# A minibinder on the β-strands of an SRPBCC protein

The target is an SRPBCC family protein from Agrococcus: MGDTIPALTMTEDAMLQVDETLDIAAPPEAVFAAWDDAAGLAAFLTGVRSVHAETLERMRWRVDIAGIDPVFYAVLLERLPGERLLWTSVDAITHHGLVDLAPLPCGGTRMTVRLAWTPRPLRPDEPVGIDLDELTVRCDLQRLKRRIESAHARDAQAAAPAAA

The starting binder has 73 residues: MKRMSNAELFEKVIEYKLEYYKSSGIKLPDSKKKELKEAIESLIEKFEEDGSDDPNEVLDAVFKIDKIIKREQ

Predicted complex (target, then binder):
């Protein structure tokens, strides 16, 4: 049911969210490995300069957002190989993600990604949160899909005709 | 990593957040500490009673805690 008063308040403080499902022509372990490769992700996710795993559970994210703290920490809450990654920021920046992977009958993977972040400025003259729109995230995910599929096809090709 | 309940996930995030604010030297007023304690306890009770497996509920709860911490006026 709609909520008039909370909607007015939540509009000012609401998170932006993308919920995207893509079918990928690669097995779940290959798709999972792409998300588990922090350096590889920075090459395709807009606004992410790097992600460093400080421990198995703690990550240091460096983002490229003008006028905002370029570094935040996140914790990896769930890491289920071939199935799920779940993380959330633990500092002043609000960002979290959920990647769910399900095998498809023909050997592919259905990848569902939910990303959420707050765009709300902390101060009137400062950018705050992650200045990113939903279309950019969807385009980034399509680019990631193509990278995964290309790498998987390349591995199969290398194994057949000659050693790579 | 093993599968964790929503209560366990929430408690883990809260522990990390409190350590962040402590290590950063950020002091919270006593009234805000009380509000946070009450909210955290209520959310843990909800997760234990609810039995939900939806991790988005944990993330929503973390966002609620962030709003309390960041609210200055």
């Amino acid at each position: 049911m709609g909520d008039t008063i909370p909607a007015l308040t939540m509009t000012e403080d609401a998170m932006l969210q993308v919920d995207e499902t893509l079918d990928i022509a690669a097995p779940p372990e290959a798709v999972f490995a792409a998300w588990d490769d922090a350096a590889g992700l920075a090459a395709f996710l807009t606004g992410v300069r790097s992600v460093h795993a400080e421990t198995l559970e703690r990550m240091r994210w460096r983002v490229d957002i003008a006028g905002i703290d370029p570094v935040f920490y996140a914790v990896l809450l769930e890491r289920l190989p071939g199935e799920r990654l779940l993380w959330t920021s633990v500092d002043a920046i609000t960002h979290h993600g959920l990647v769910d992977l399900a095998p498809l009958p023909c050997g592919g993977t259905r990848m569902t990604v939910r990303l959420a972040w707050t765009p709300r400025p902390l101060r009137p003259d400062e950018p705050v949160g992650i200045d990113l729109d939903e279309l950019t995230v969807r385009c980034d995910l399509q680019r990631l899909k193509r990278r995964i599929e290309s790498a998987h096809a390349r591995d199969a090709q290398a194994a057949a005709p000659a050693a790579a | 990593m093993k599968r964790m309940s929503n209560a366990e996930l929430f408690e883990k995030v809260i522990e990390y957040k409190l350590e962040y604010y402590k290590s950063s030297g950020i002091k919270l007023p006593d009234s805000k500490k009380k509000e946070l304690k009450e909210a955290i306890e209520s959310l843990i009770e909800k997760f234990e009673e609810d039995g939900s497996d939806d991790p988005n509920e944990v993330l929503d709860a973390v966002f609620k805690i962030d709003k309390i911490i960041k609210r200055e006026q």

The site is a face of β-strands and adjoining loops. Binder helix 1 lies across target E57, V75, L77 and V90, while helix 3 covers target L86, T94, H96 and L98. Nothing here is measured in a laboratory: every structure and every effect is computed. Each mutant is compared with the reference, the best design so far, and all replacements are in the binder.

## The two contacting helices

In Y20R/P55I/L59Q, the original Y20 rests on target D91, P55 on target R84, L86 and L98, and L59 on target L86 and H96. The mutant's engagement with the target likely fades sharply. It cannot be placed reliably, and no single replacement can be blamed.

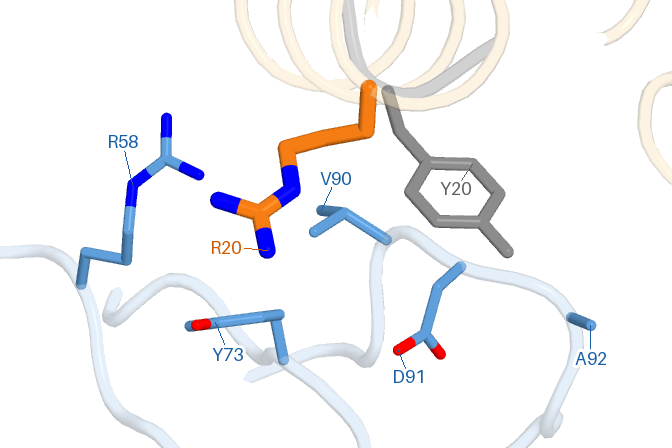
Y20R overlaid on the earlier pose, with the old side chain gray, the new one orange and target residues, including V90 and D91, blue. These views use one predicted model apiece and draw its polar contacts as dashes; the text follows the consensus of the predictions, so the two can differ.

Y20F/L59I/D60S alters the same tyrosine and leucine, plus D60, which has no lasting contact. Predicted affinity falls relative to the reference. The binding geometry is again uncertain, so contacts offer no explanation.

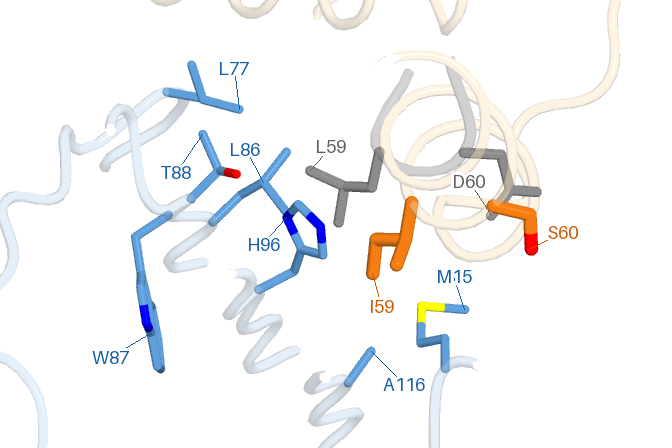
L59I and D60S, with target M15, L86 and H96.

D66A removes a side chain that hydrogen-bonds to target T94. The mutant's computed affinity decreases. No dependable pose emerges, though losing that polar contact is a plausible cause.

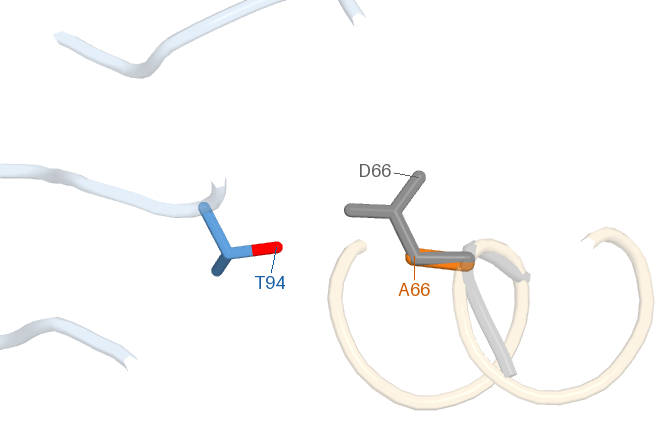
D66A overlaid on the earlier pose, beside target T94.

P55K replaces the helix 3 proline lying against target R84, L86 and L98. It makes the design a better predicted binder and becomes the reference. Lysine keeps those contacts and adds a salt bridge to target E78, despite the like charge of target R84 nearby. Binder R3 also pairs with target E83, and binder M1 reaches target E57, so the benefit may be distributed.

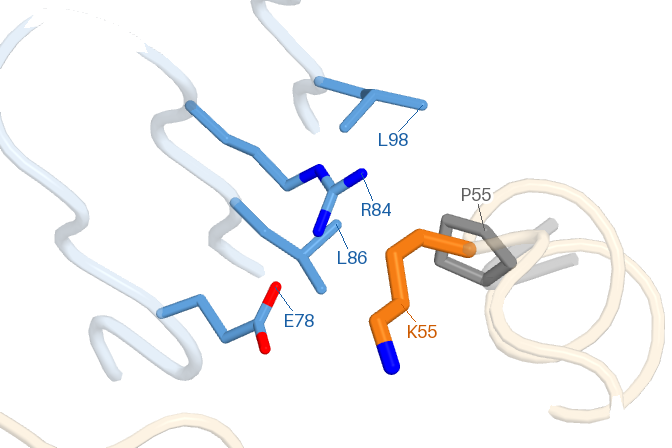
P55K among target E78, R84, L86 and L98.

Y16E replaces a helix 1 tyrosine that hydrogen-bonds to target E57 and covers target V75 and V90. Set against the reference, its modelled binding is about the same. Glutamate forms a salt bridge with target R58, perhaps offsetting the lost hydrogen bond and repulsion from target E57.

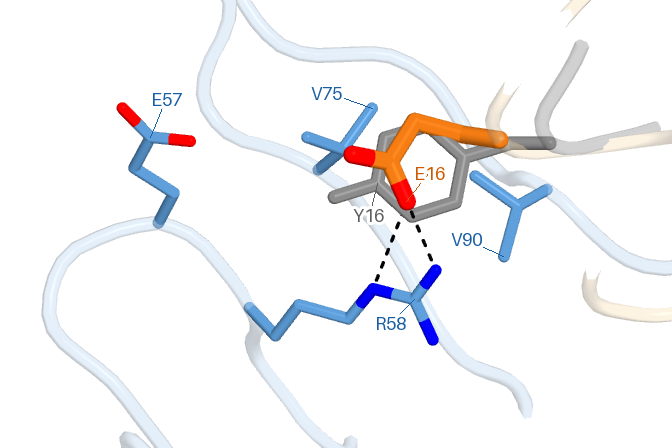
Y16E with target E57, R58, V75 and V90.

## The strand face and its borders

L59Q puts an amide where leucine meets target L86, H96 and L98. With it in place, the binder is expected to bind much more loosely. Glutamine hydrogen-bonds to target H96 and touches target R114 but leaves both leucines, suggesting that a polar bond cannot repay lost hydrophobic packing here.

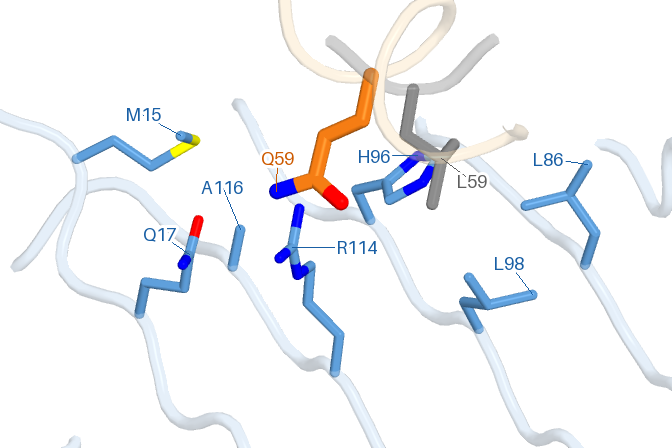
L59Q with target L86, H96, L98 and R114.

K17L replaces a helix 1 lysine that touches target V90 and hydrogen-bonds to the backbone of target S89. Engagement likely weakens greatly. Leucine retains the packing but has no side-chain donor, which points to the hydrogen bond as the valuable part.

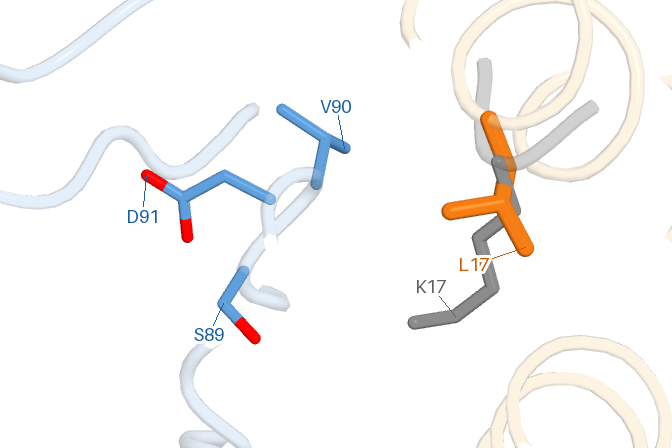
K17L beside target S89, V90 and D91.

L59Y brings a ring to the leucine's place on target L86, H96 and L98. For this mutant, predicted affinity drops. Tyrosine hydrogen-bonds to the backbone of target W87 and G97 but loses target L98, and binder Y16 loses its bond to target E57. The larger side chain may shift the binder's seating.

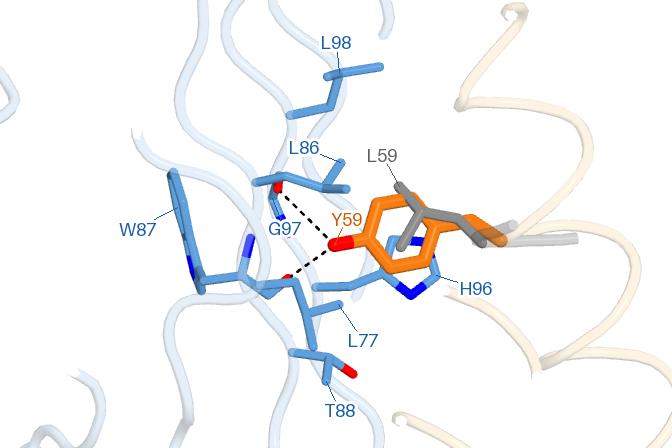
L59Y with target L86, W87, H96 and G97.

K55P/F63Y/R71K changes the lysine paired with target E78, a phenylalanine on target M15 and a loop arginine on target E12. Modelled affinity declines. Y63 adds target T94, K71 has no stable partner, and proline gives up the salt bridge. The reversion probably contributes, given the effect of P55K alone.

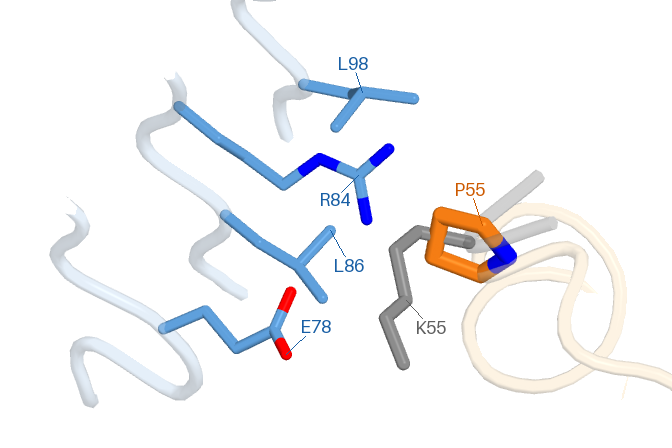
K55P with target E78, R84, L86 and L98.

M4L/Y20H/K55L replaces that lysine along with M4, whose backbone bonds to target E78, and Y20, which touches target D91 and A92. The result is a far poorer predicted binder. L4 keeps the backbone bond and H20 gains a hydrogen bond to target R58, but the salt bridges from binder positions 3 and 55 disappear. Their loss may matter, although no replacement is isolated.

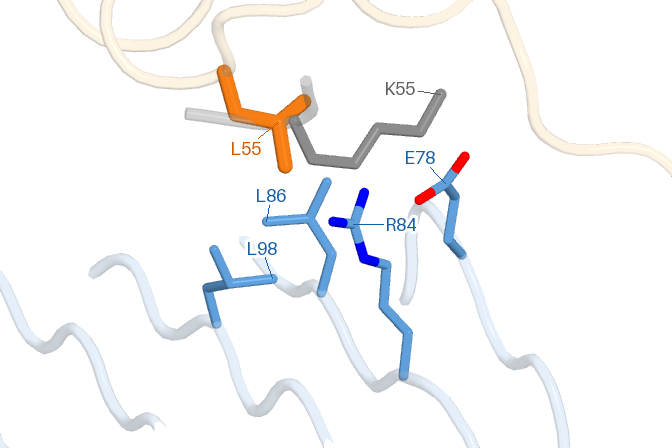
K55L with target E78, R84, L86 and L98.

M4I/L59I/E72L alters the same methionine, the leucine on target L86, H96 and L98, and a glutamate grazing target E12. Against the reference, computed binding is inferior. I4 keeps the backbone bond, L72 has no steady partner, I59 misses target L98, and binder K70 loses its bond to target T94. A poorer fit of β-branched isoleucine is one possible cause.

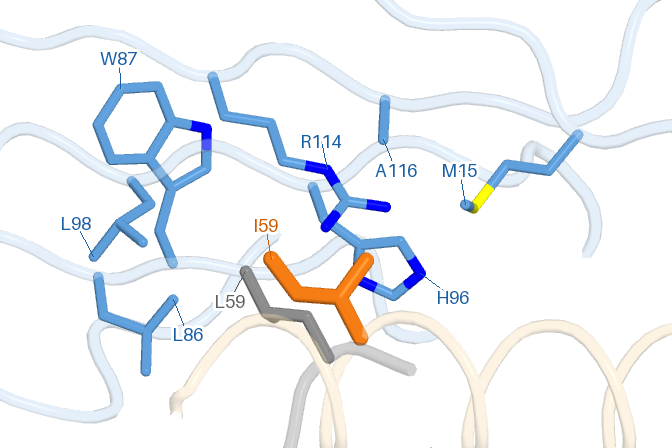
L59I with target L86, H96 and L98.

## The polar rim and beyond

K12N/Y20L/E72D replaces a lysine paired with target E57, the tyrosine on target D91 and A92, and the glutamate near target E12. With these changes, the binder is predicted to hold far more loosely. L20 lies on target V90 and D91, while N12 and D72 make no lasting contact. The missing salt bridge is a reasonable but unproven suspect.

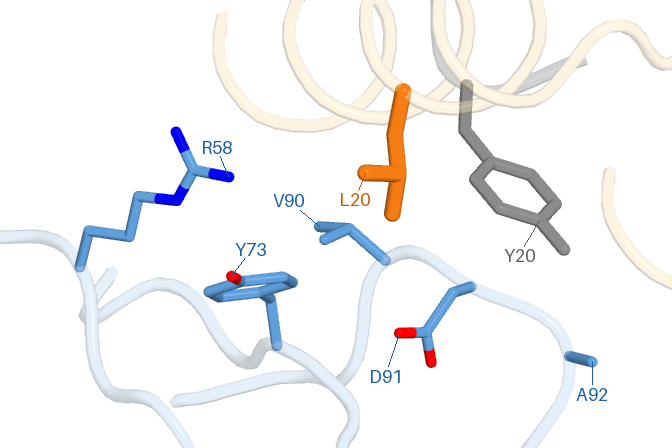
Y20L with target V90, D91 and A92.

E48K reverses a charge on helix 2, at a position without steady target contact. Engagement likely intensifies, and the replacement joins P55K in the reference. Lysine has no steady partner either, so contacts do not explain the gain. Long-range attraction to the net acidic target is one possibility.

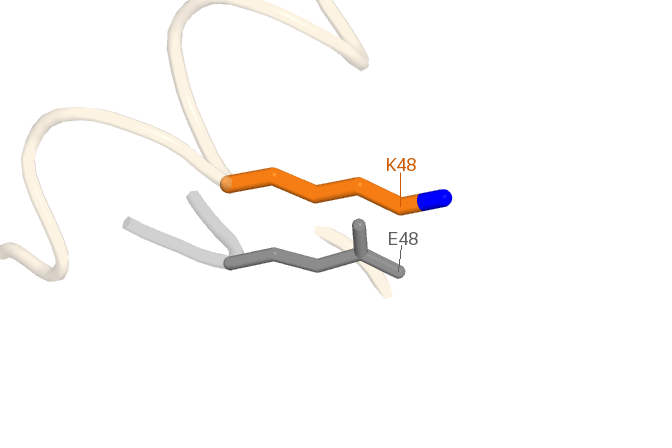
E48K, with no target residue close enough to draw.

D66L replaces an aspartate that now only brushes target T94. Predicted affinity decreases steeply. Leucine makes equally slight contact, while binder K12 and Y16 both lose their bonds to target E57. Together with D66A, this suggests that aspartate helps position the binder in a way its direct contact does not reveal.

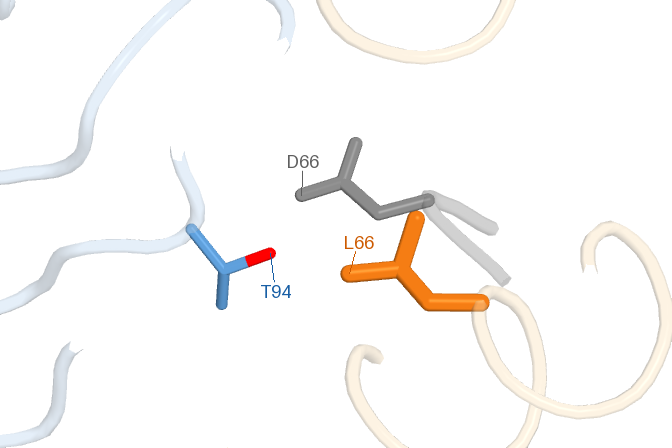
D66L beside target T94.

## Helix 1 and the contacts around target E78

Y16L removes the tyrosine bonded to target E57 and resting on target V75 and V90. Relative to the reference, it makes a poorer modelled binder. Leucine keeps both valine contacts but cannot form the hydrogen bond. Since glutamate is tolerated, this position seems to need a polar interaction more than a ring.

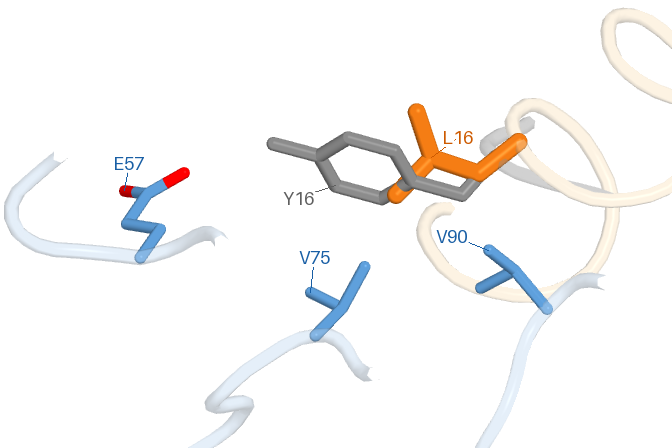
Y16L with target E57, V75 and V90.

In M4L/L9A/V13A, the original M4 bonds through its backbone to target E78, L9 touches target L77 and E78, and V13 touches target L77 and T88. Set against the reference, predicted binding is superior, and all three replacements are carried forward. L4 adds packing against target E78, while A13 keeps target L77 and A9 just skims it. Smaller side chains may let helix 1 settle better, but the credit cannot be divided.

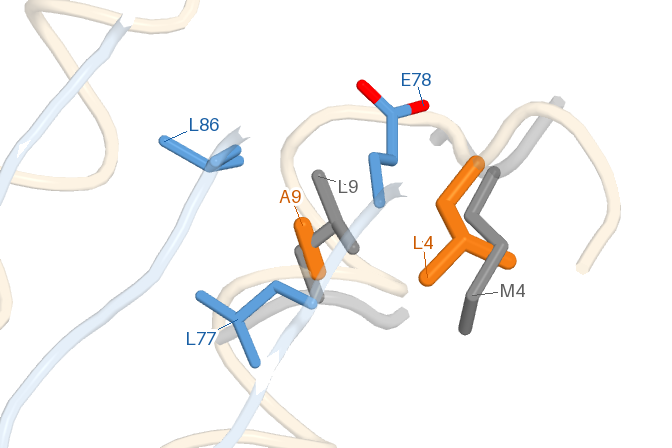
M4L and L9A with target L77, E78 and L86.

K55M replaces a lysine that, in this reference, lies on target R84, L86 and L98 without bridging to target E78. With methionine there, the binder is expected to bind more loosely. M55 keeps only the two leucines, and binder L59 loses target R114. Lysine's advantage thus seems to extend beyond one salt bridge, perhaps to overall charge.

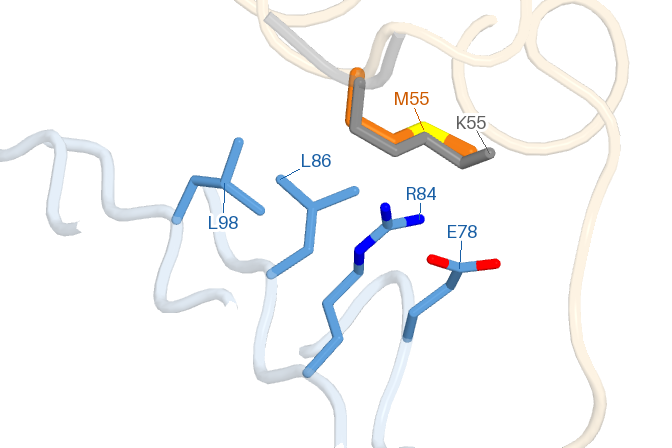
K55M with target E78, R84, L86 and L98.

## The target loop from V90 to T94

Y20N/D53P/K70Q changes the tyrosine on target V90 and D91, a loop aspartate grazing target R84, and a lysine bonded to target T94 and the backbone of target A92. Engagement likely remains steady, and the reference stands. N20 hydrogen-bonds to target D91 and the backbone of target V90, P53 has no steady contact, and Q70 keeps only the backbone bond. Gains and losses may cancel.

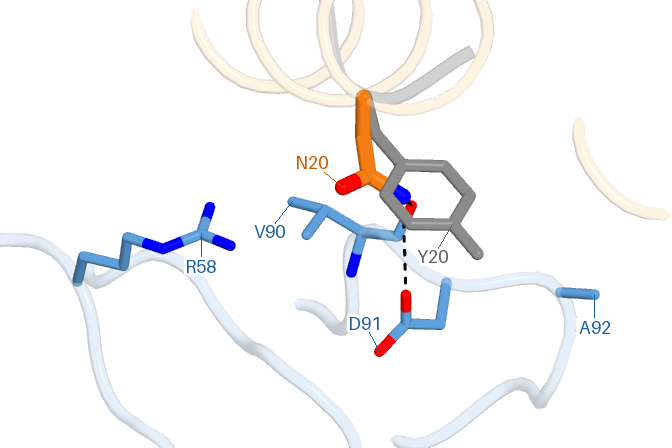
Y20N with target R58, V90, D91 and A92.

Y20F removes just the hydroxyl from the ring on target V90 and D91. Computed affinity stays level, and tyrosine is retained. Phenylalanine makes the same contacts, so the hydroxyl appears dispensable. This hints that Y20F/L59I/D60S suffers from its other replacements, although the backgrounds differ.

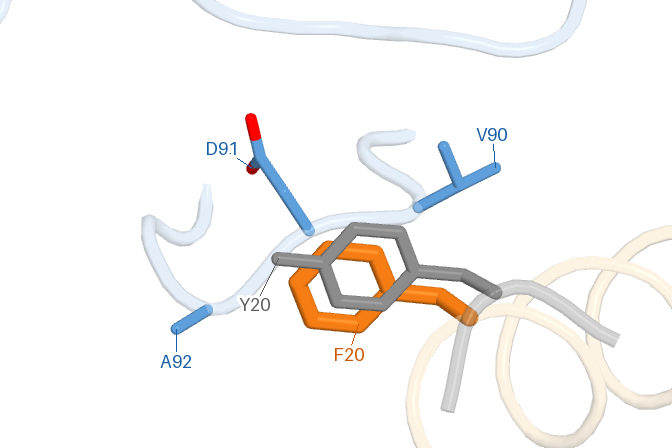
Y20F beside target V90, D91 and A92.

## The whole interface

The best design, M4L/L9A/V13A/E48K/P55K, has a confidently modelled interface and is predicted to bind far better than the start: MKRLSNAEAFEKAIEYKLEYYKSSGIKLPDSKKKELKEAIESLIEKFKEDGSDDKNEVLDAVFKIDKIIKREQ

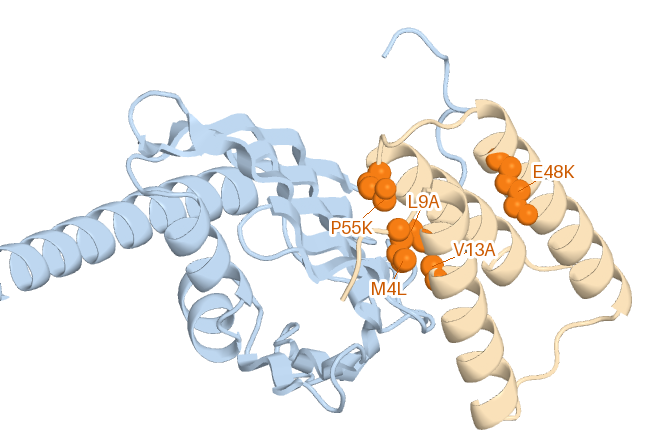
The final complex, with the target pale blue, the binder pale orange and side chains differing from the start as orange spheres.

The predictions favor a hydrophobic center surrounded by polar contacts. On binder helix 3, they prefer leucine at 59, against target L86 and H96, to an amide or a bulky ring. They prefer lysine at 55 to proline or methionine, and aspartate at 66 to alanine or leucine.

On helix 1, they favor lysine at 17 for the backbone of target S89, a side chain at 16 that can bond to target E57 or R58, and possibly lysine at 12. Alanines at 9 and 13 do well together with leucine at 4, as does lysine at 48, away from the interface. Position 20 accepts some variety. The main thing to avoid is exchanging the polar side chains at 16, 17, 55 and 66 for nonpolar ones, even where the packing survives.